Designing a nanobody against adenylate kinase

The target is adenylate kinase from Gammaproteobacteria.

Target sequence: MKEIYFISGIHGVGKGTLCHQLNAELGLPIYSCSDLIKQNSGYIENSKIVTTAERNQEALIQGLRKINEKRFLLDGHFCLIGKEKGIIELDYDVFDAIAPVAVINVVCEPSVIHERLLNRDGNAINVDKLELLQLKETARAKEYCEINSISLYDYQSSNPIDLLVKILS

Starting nanobody, numbered sequentially rather than by an antibody scheme: QVQLVESGGGLVQAGGSLRLSCAASGFEVSDSFVAWFRRAPGKEREFVAAIFDERGFTFYTDSVKGRFTISRDHAKNTVSLQMNSLRPEDTAVYYCATLLLKKNKIYWGQGTRVTVSA

Computed backbone of the complex, before any changes:
């Protein structure tokens, strides 16, 4: 039904910039999983949902149902850094609810990610941890896409977007 | 306590084979993301291969595809790197590493040296 293009990658990799460039070239609306969850979290308080993960999944589903566009970009993660800087792996059931037609996995040199985060936030996760986080993010995206026969495109954030624009056209 | 110990390095002629082993304690390799990295003389550390989750999904850098095989042994709690058709550019110290999600921490082994002579 909906043609959802999922944009994955760890924080600081350049997903926001890529999404805005694709919107400018292709007219595709941009949504984010975090915004959809945030905008719909109050709605789920009356349900029998017992965990934060179940609340987030239901909030995401409710947010997706409200979207009228048939074709759009959805910004998200296969792994998140939690409140205690722990890594939280999102359940693949979350991605089944999204049902993306393709995944664009955005990657960047860990040292460049580190500099971007330091400049933006005044501090950053160390380069070694960023490297392993990005490897884990990429590995989960590959696993999910292989299991579900979904096209996966690895995209270096420093590259021109021309090829990606052709793929998404 | 979490610990990783590499073994199996040595001197080998080009075209030869070596099998590296990473013995893990303090966590189960069957449930974990375990990766091999290497550092060649005068170069930065680079990713080689990884195996992760209960399905044993494997993931390789391009330069080793078809020559290296990562695997794990649940009974021995080890991760192995079978290295075939070795080349002088494979000369490096090889490290295994894991990123334990619940502990939010990277654990590295001390490394094992591999030298491939012409």
């Amino acid at each position: 039904m909906k043609e959802i293009y999922f944009i994955s990658g760890i924080h600081g990799v350049g997903k926001g910039t890529l999404c805005h460039q694709l919107n400018a070239e292709l007219g595709l609306p941009i949504y984010s999983c975090s915004d959809l969850i945030k905008q719909n979290s109050g709605y789920i308080e009356n349900s029998k949902i017992v965990t934060t993960a179940e609340r987030n999944q239901e909030a995401l589903i409710q947010g997706l149902r409200k979207i009228n566009e048939k074709r759009f970009l959805l910004d998200g993660h296969f792994c998140l850094i939690g409140k205690e800087k722990g890594i939280i792996e999102l359940d693949y059931d979350v991605f089944d609810a999204i049902a993306p037609v393709a995944v664009i996995n955005v990657v960047c040199e860990p040292s460049v990610i580190h500099e971007r985060l330091l400049n933006r936030d005044g501090n950053a996760i160390n380069v070694d941890k960023l490297e392993l986080l990005q490897l884990k993010e990429t590995a989960r995206a590959k696993e999910y896409c292989e299991i579900n026969s979904i096209s996966l495109y690895d995209y270096q954030s420093s590259n021109p977007i021309d090829l990606l624009v052709k793929i998404l056209s | 306590q979490v610990q990783l110990v590499e073994s199996g390095g040595g001197l080998v002629q080009a075209g030869g084979s070596l099998r590296l082993s990473c013995a893990a304690s303090g966590f189960e390799v069957s449930d974990s993301f375990v990766a091999w990295f290497r550092r060649a003389p005068g170069k930065e550390r680079e990713f080689v291969a990884a195996i992760f989750d209960e399905r044993g999904f494997t993931f390789y850098t391009d330069s080793v595809k078809g020559r290296f095989t990562i695997s794990r042994d649940h009974a021995k709690n080890t991760v192995s790197l079978q290295m075939n058709s070795l080349r002088p550019e494979d000369t490096a110290v090889y490290y295994c590493a894991t990123l334990l999600l619940k502990k939010n921490k990277i654990y590295w082994g001390q490394g094992t040296r591999v030298t491939v002579s012409a």

Every structure here is predicted, and every binding outcome is computed from those structures rather than measured.

1. The first step is L101N, in the binder's CDR3, and the variant is predicted to bind more strongly than the starting design. Leucine only rests against the target's I87 and E89. Asparagine keeps that packing, adds hydrogen bonds to the target's E89 and K136, and pairs its backbone with that of I87. A polar amide seems to suit these charged neighbours better. L101N is carried forward as the running best.

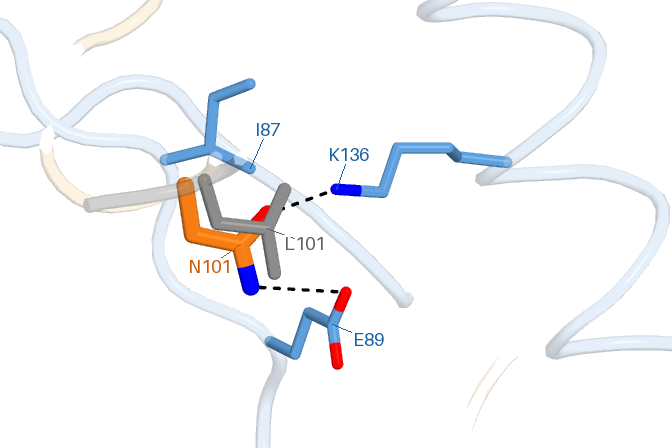
L101N beside target I87, E89 and K136, with the old side chain gray, the new one orange and the target's residues blue. Each close-up shows one of several predicted models, with close polar atoms joined by dashes; the description keeps to bonds found in a majority of the models.

2. After F52V, in CDR2, the predicted affinity for the target is much higher. Phenylalanine lies against the target's A139 and R140, while valine reaches only A139. That loss of contact does not explain so large a gain. Framework residues F37 and F47 also shift their packing, so the smaller side chain may let the nanobody settle more comfortably on the target's helix. F52V is kept.

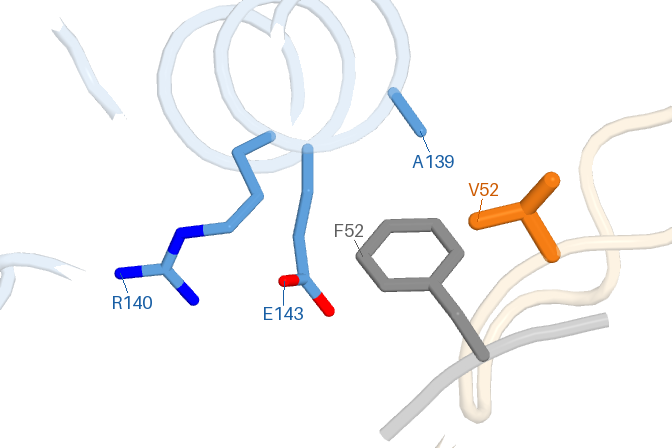
F52V with target residues A139, R140 and E143.

3. This step combines D53G in CDR2 with K102E and I106V in CDR3. Against the running best, the variant roughly ties on predicted affinity. Glycine removes a negative charge near the target's E89 and E143, and position 102 keeps its backbone hydrogen bond to target I87. Valine still touches target K129 and L132 but no longer D128. Small gains and losses may cancel, or each may matter little. None of the three is kept.

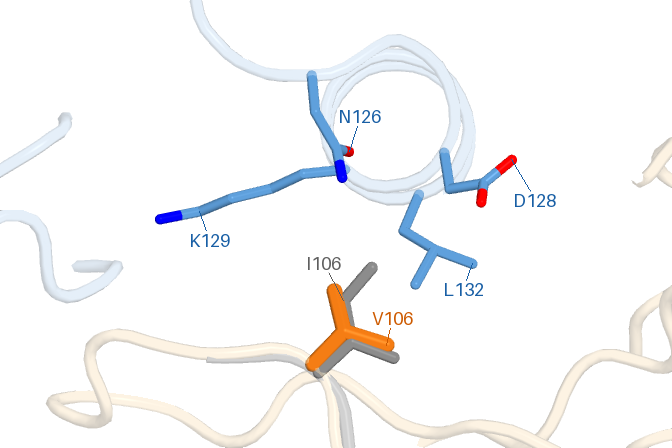
I106V with target residues N126, D128, K129 and L132.

4. With R55E, in CDR2, binding is expected to decrease relative to the running best. Arginine lies along the target's E143 and forms a salt bridge with its E146. Glutamate still touches E143, but gives up the bridge and sets one negative charge beside another, a likely penalty on this acidic stretch of helix. R55 stays.

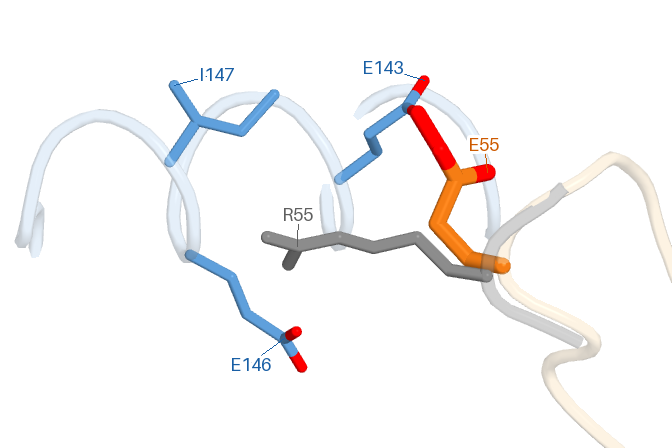
R55E with target residues E143, E146 and I147.

5. The F57Q variant, also in CDR2, is predicted to bind less strongly. The phenylalanine ring spreads across the target's A139, K142, E143 and E146. Glutamine gains a hydrogen bond to the backbone of A139, but covers only A139 and K142. Even charged residues have carbon-rich stems, and covering them appears to be worth more here than the new bond. F57 stays.

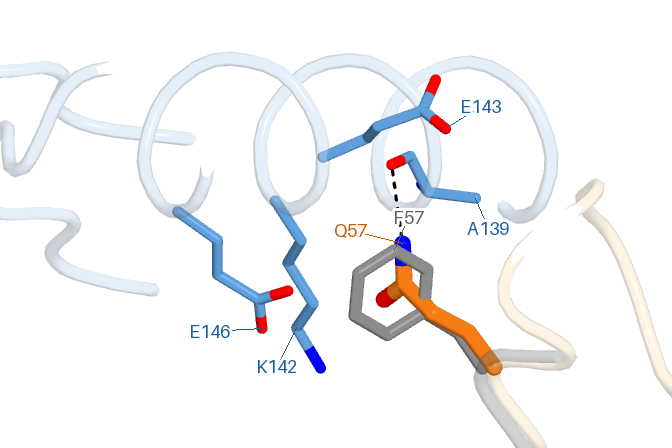
F57Q with target residues A139, K142, E143 and E146.

6. After R55L, the computed affinity is lower. Leucine preserves the packing against the target's E143 but cannot form the salt bridge to E146. Unlike the glutamate of step 4, it brings no repelling charge, which suggests that losing the bridge is costly in itself. The substitution is dropped.

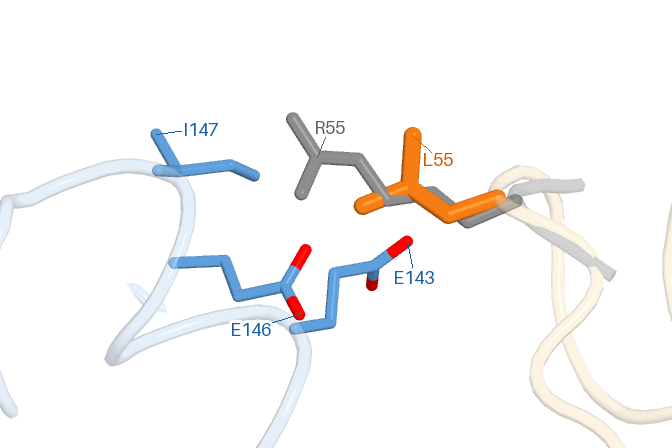
R55L with target residues E143, E146 and I147.

7. Next come A35Q in CDR1, F57K in CDR2 and K102H in CDR3. Against the running best, the variant loses heavily on predicted affinity. Beforehand, A35 just grazes target L132, F57 covers the target helix between A139 and E146, and K102 makes a backbone hydrogen bond with target I87. The variant cannot be placed reliably on the target, so its contacts are unknown and no single substitution can be blamed. All three are discarded.

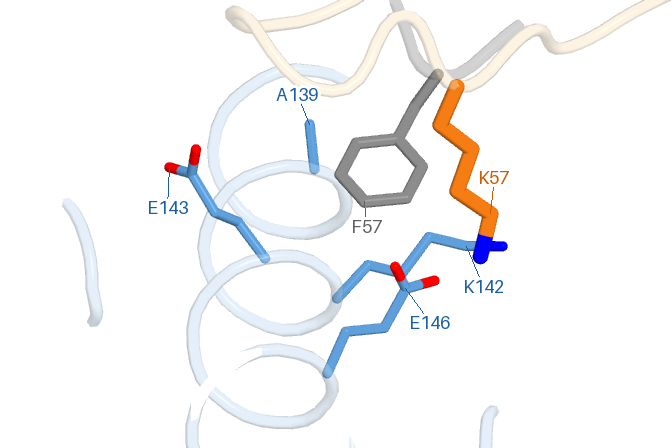
F57K laid onto the earlier design's pose, with target A139, K142, E143 and E146.

8. With F33R, in CDR1, binding is expected to fall sharply relative to the running best. Phenylalanine sits against the target's L132 and K136. No trustworthy arrangement emerges for the arginine variant, but a long, positive side chain next to K136 would plausibly be repelled. The running best is unchanged.

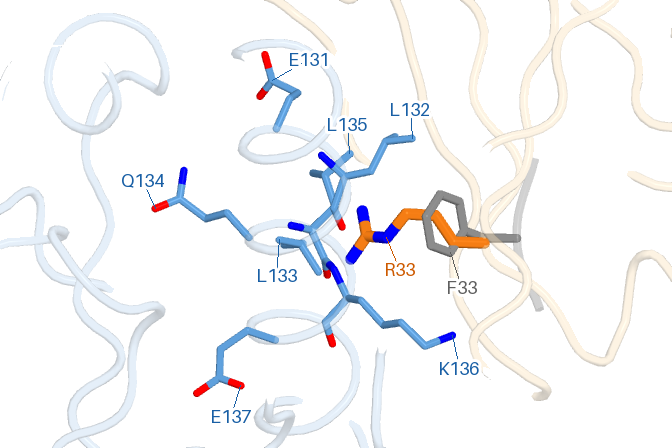
F33R laid onto the earlier design's pose, with target residues E131 through E137.

9. The I106R variant, in CDR3, is predicted to bind far less strongly. Isoleucine nestles among the target's D128, K129 and L132. Arginine might seem a partner for D128, but the modelled complex is too uncertain to show any contacts. Since valine is tolerated in step 3, the site probably prefers a compact nonpolar group to a long positive one beside K129. I106 stays.

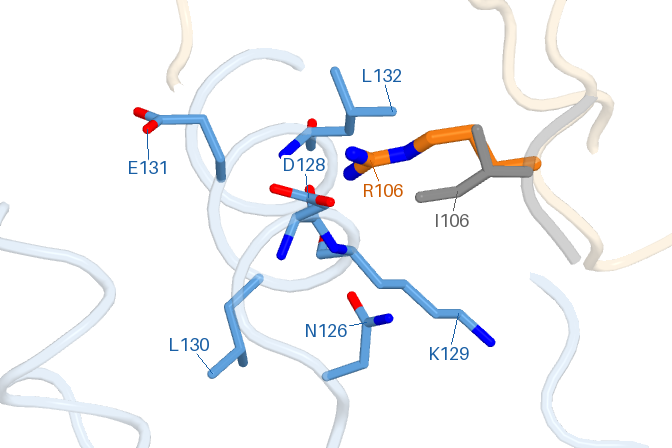
I106R laid onto the earlier design's pose, with target N126 and D128 through L132.

10. After F33K, the predicted affinity is much lower. The ring that meets the target's L132 and K136 is again replaced by a positive side chain, and again no dependable binding geometry results. The agreement between lysine and arginine strengthens the inference that positive charge is unwelcome opposite K136. F33K is set aside.

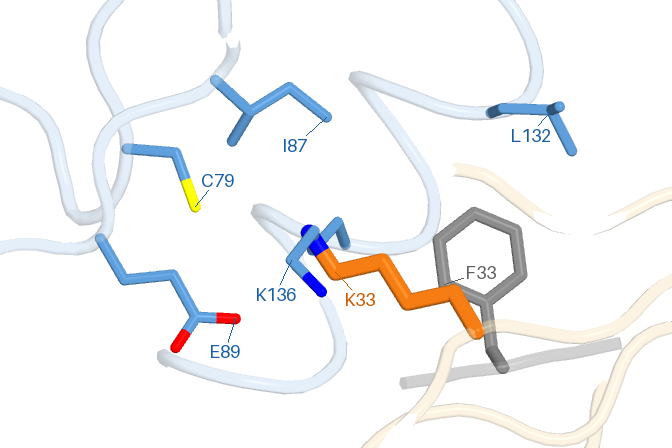
F33K laid onto the earlier design's pose, with target C79, I87, E89, L132 and K136.

11. This step joins S32Y in CDR1 with D53W and F57K in CDR2. Against the running best, the variant loses by a wide margin on computed affinity. Before the change, S32 has no consistent target contact, D53 lies near target E89 and E143, and F57 covers the helix. Where the variant sits is unresolved. F57K is a suspect, as it also appears in step 7, but it is never tested alone. Nothing is carried forward.

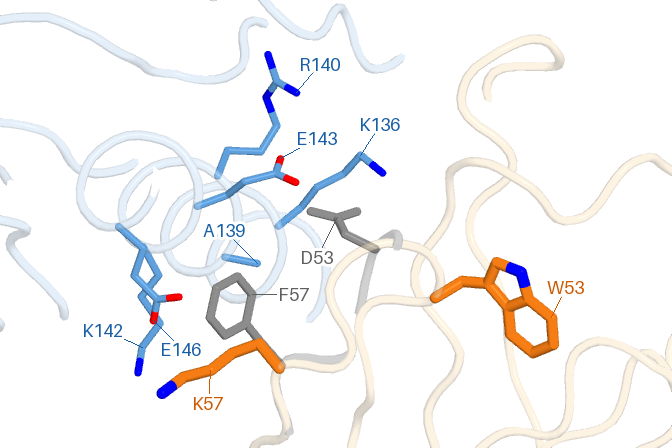
F57K and D53W laid onto the earlier design's pose, with target K136, A139, R140, K142, E143 and E146.

12. With L99D, in CDR3, binding is expected to decrease relative to the running best. Leucine fits against the target's I87, K129, L132 and L133, a largely hydrophobic patch. Aspartate forms salt bridges with target K129 and K136 but abandons I87 and both leucines. The new charge pairs apparently do not repay the lost nonpolar packing, so L99 stays.

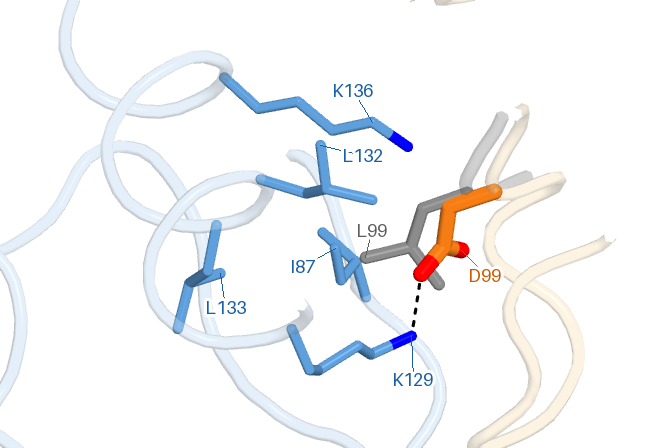
L99D with target residues I87, K129, L132, L133 and K136.

13. The variant with D53Y in CDR2 plus K103D and N104G in CDR3 is predicted to bind more strongly. Tyrosine removes the negative charge near the target's E89 and E143, hydrogen-bonds to E89, and contacts E89, A139 and R140. Position 103 only brushes the target before and after. Glycine 104 loses contact with target K85 but keeps the backbone hydrogen bond to K129. Tyrosine offers the most visible explanation, though the credit cannot be separated. All three join the running best.

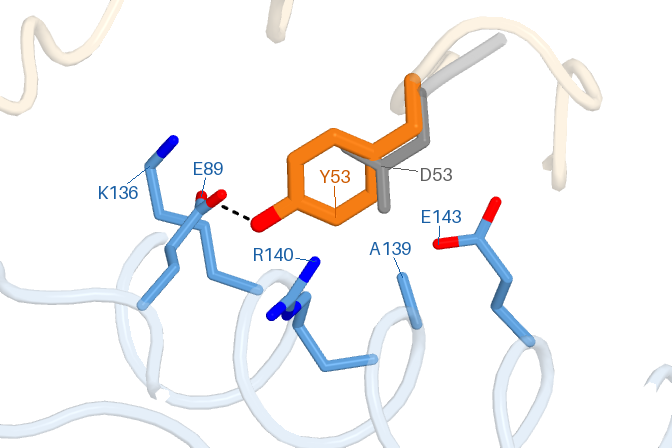
D53Y with target residues E89, K136, A139, R140 and E143.

14. After F33D, the modelled affinity is higher. Aspartate trades the ring's packing against target L132, L135 and K136 for a salt bridge with K136. The binder's E54 also gains a bridge to that lysine, while Y53 lets go of target E89 and A139. Together with steps 8 and 10, this suggests that the ring is dispensable and that the sign of the charge facing K136 matters more. F33D is kept.

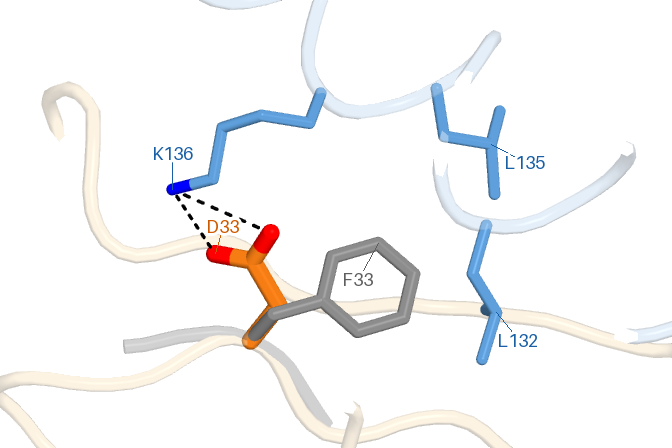
F33D with target residues L132, L135 and K136.

15. Against the running best, the L99K variant loses badly on predicted affinity. Lysine still touches the target's I87 and finds a salt bridge with E89, but it leaves K129, L132 and L133 and brings its charge close to K136. The binder's N101 also loses its backbone hydrogen bond and packing with I87. Either charge at position 99 thus seems a poor exchange for leucine, which stays.

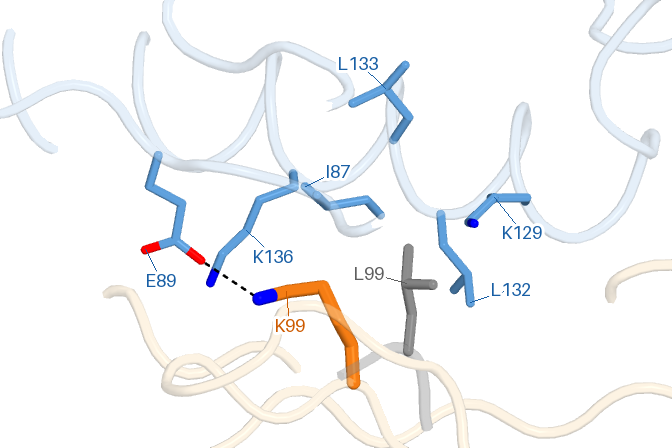
L99K with target residues I87, E89, K129, L132, L133 and K136.

16. With R55I, binding is expected to decrease relative to the running best. Isoleucine hardly reaches the target's E143 and offers no salt bridge to E146, and the neighbouring binder residue E54 loses its bridge to target K136. Every replacement tried for R55 gives up the E146 pairing, making that the likeliest common cause. R55 stays.

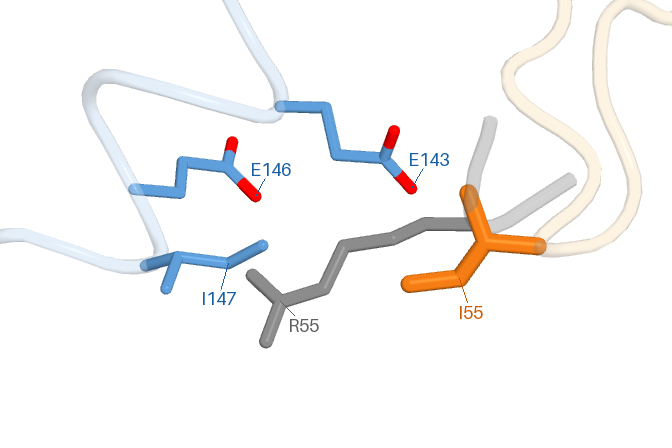
R55I with target residues E143, E146 and I147.

The overall best design is the one from step 14, carrying F33D, F52V, D53Y, L101N, K103D and N104G. It is predicted to bind far more strongly than the starting nanobody, and its interface is modelled with confidence.

Final sequence: QVQLVESGGGLVQAGGSLRLSCAASGFEVSDSDVAWFRRAPGKEREFVAAIVYERGFTFYTDSVKGRFTISRDHAKNTVSLQMNSLRPEDTAVYYCATLLNKDGKIYWGQGTRVTVSA

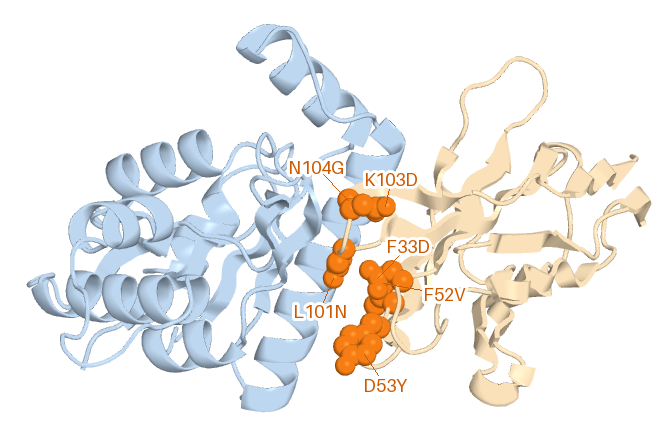
The whole final complex, with the target pale blue, the binder pale orange and the side chains that differ from the start as orange spheres.

The predictions favor a binder that covers the nonpolar parts of the target's helical face, from D128 to E146, and complements the charges around them. Binder position 99 does best as leucine against target I87, L132 and L133, and position 106 suits a compact hydrophobic side chain near L132. Position 57 favors an aromatic ring across A139, K142, E143 and E146, whereas position 52 does much better with a small valine on A139. The binder's F37, F47, F59 and W108 add packing, and its R45 pairs with target D128, though none of these is varied.

Among the polar contacts, the predictions favor an acid at binder position 33 facing target K136, and arginine at 55 facing E146. The binder's unchanged E54 also bridges to K136 and R140. Asparagine at 101 hydrogen-bonds to the target strand at I87 and E89. The binder's Y53, D103 and G104 are supported only as a group, and Y53 is not among the steady contacts in the final model.

The changes to avoid, by these predictions, are positive charge at binder position 33, arginine at 106, either charge at 99, and loss of the arginine at 55 or the ring at 57. A new salt bridge has to be weighed against the packing it replaces: the trade is favored at position 33 and disfavored at position 99.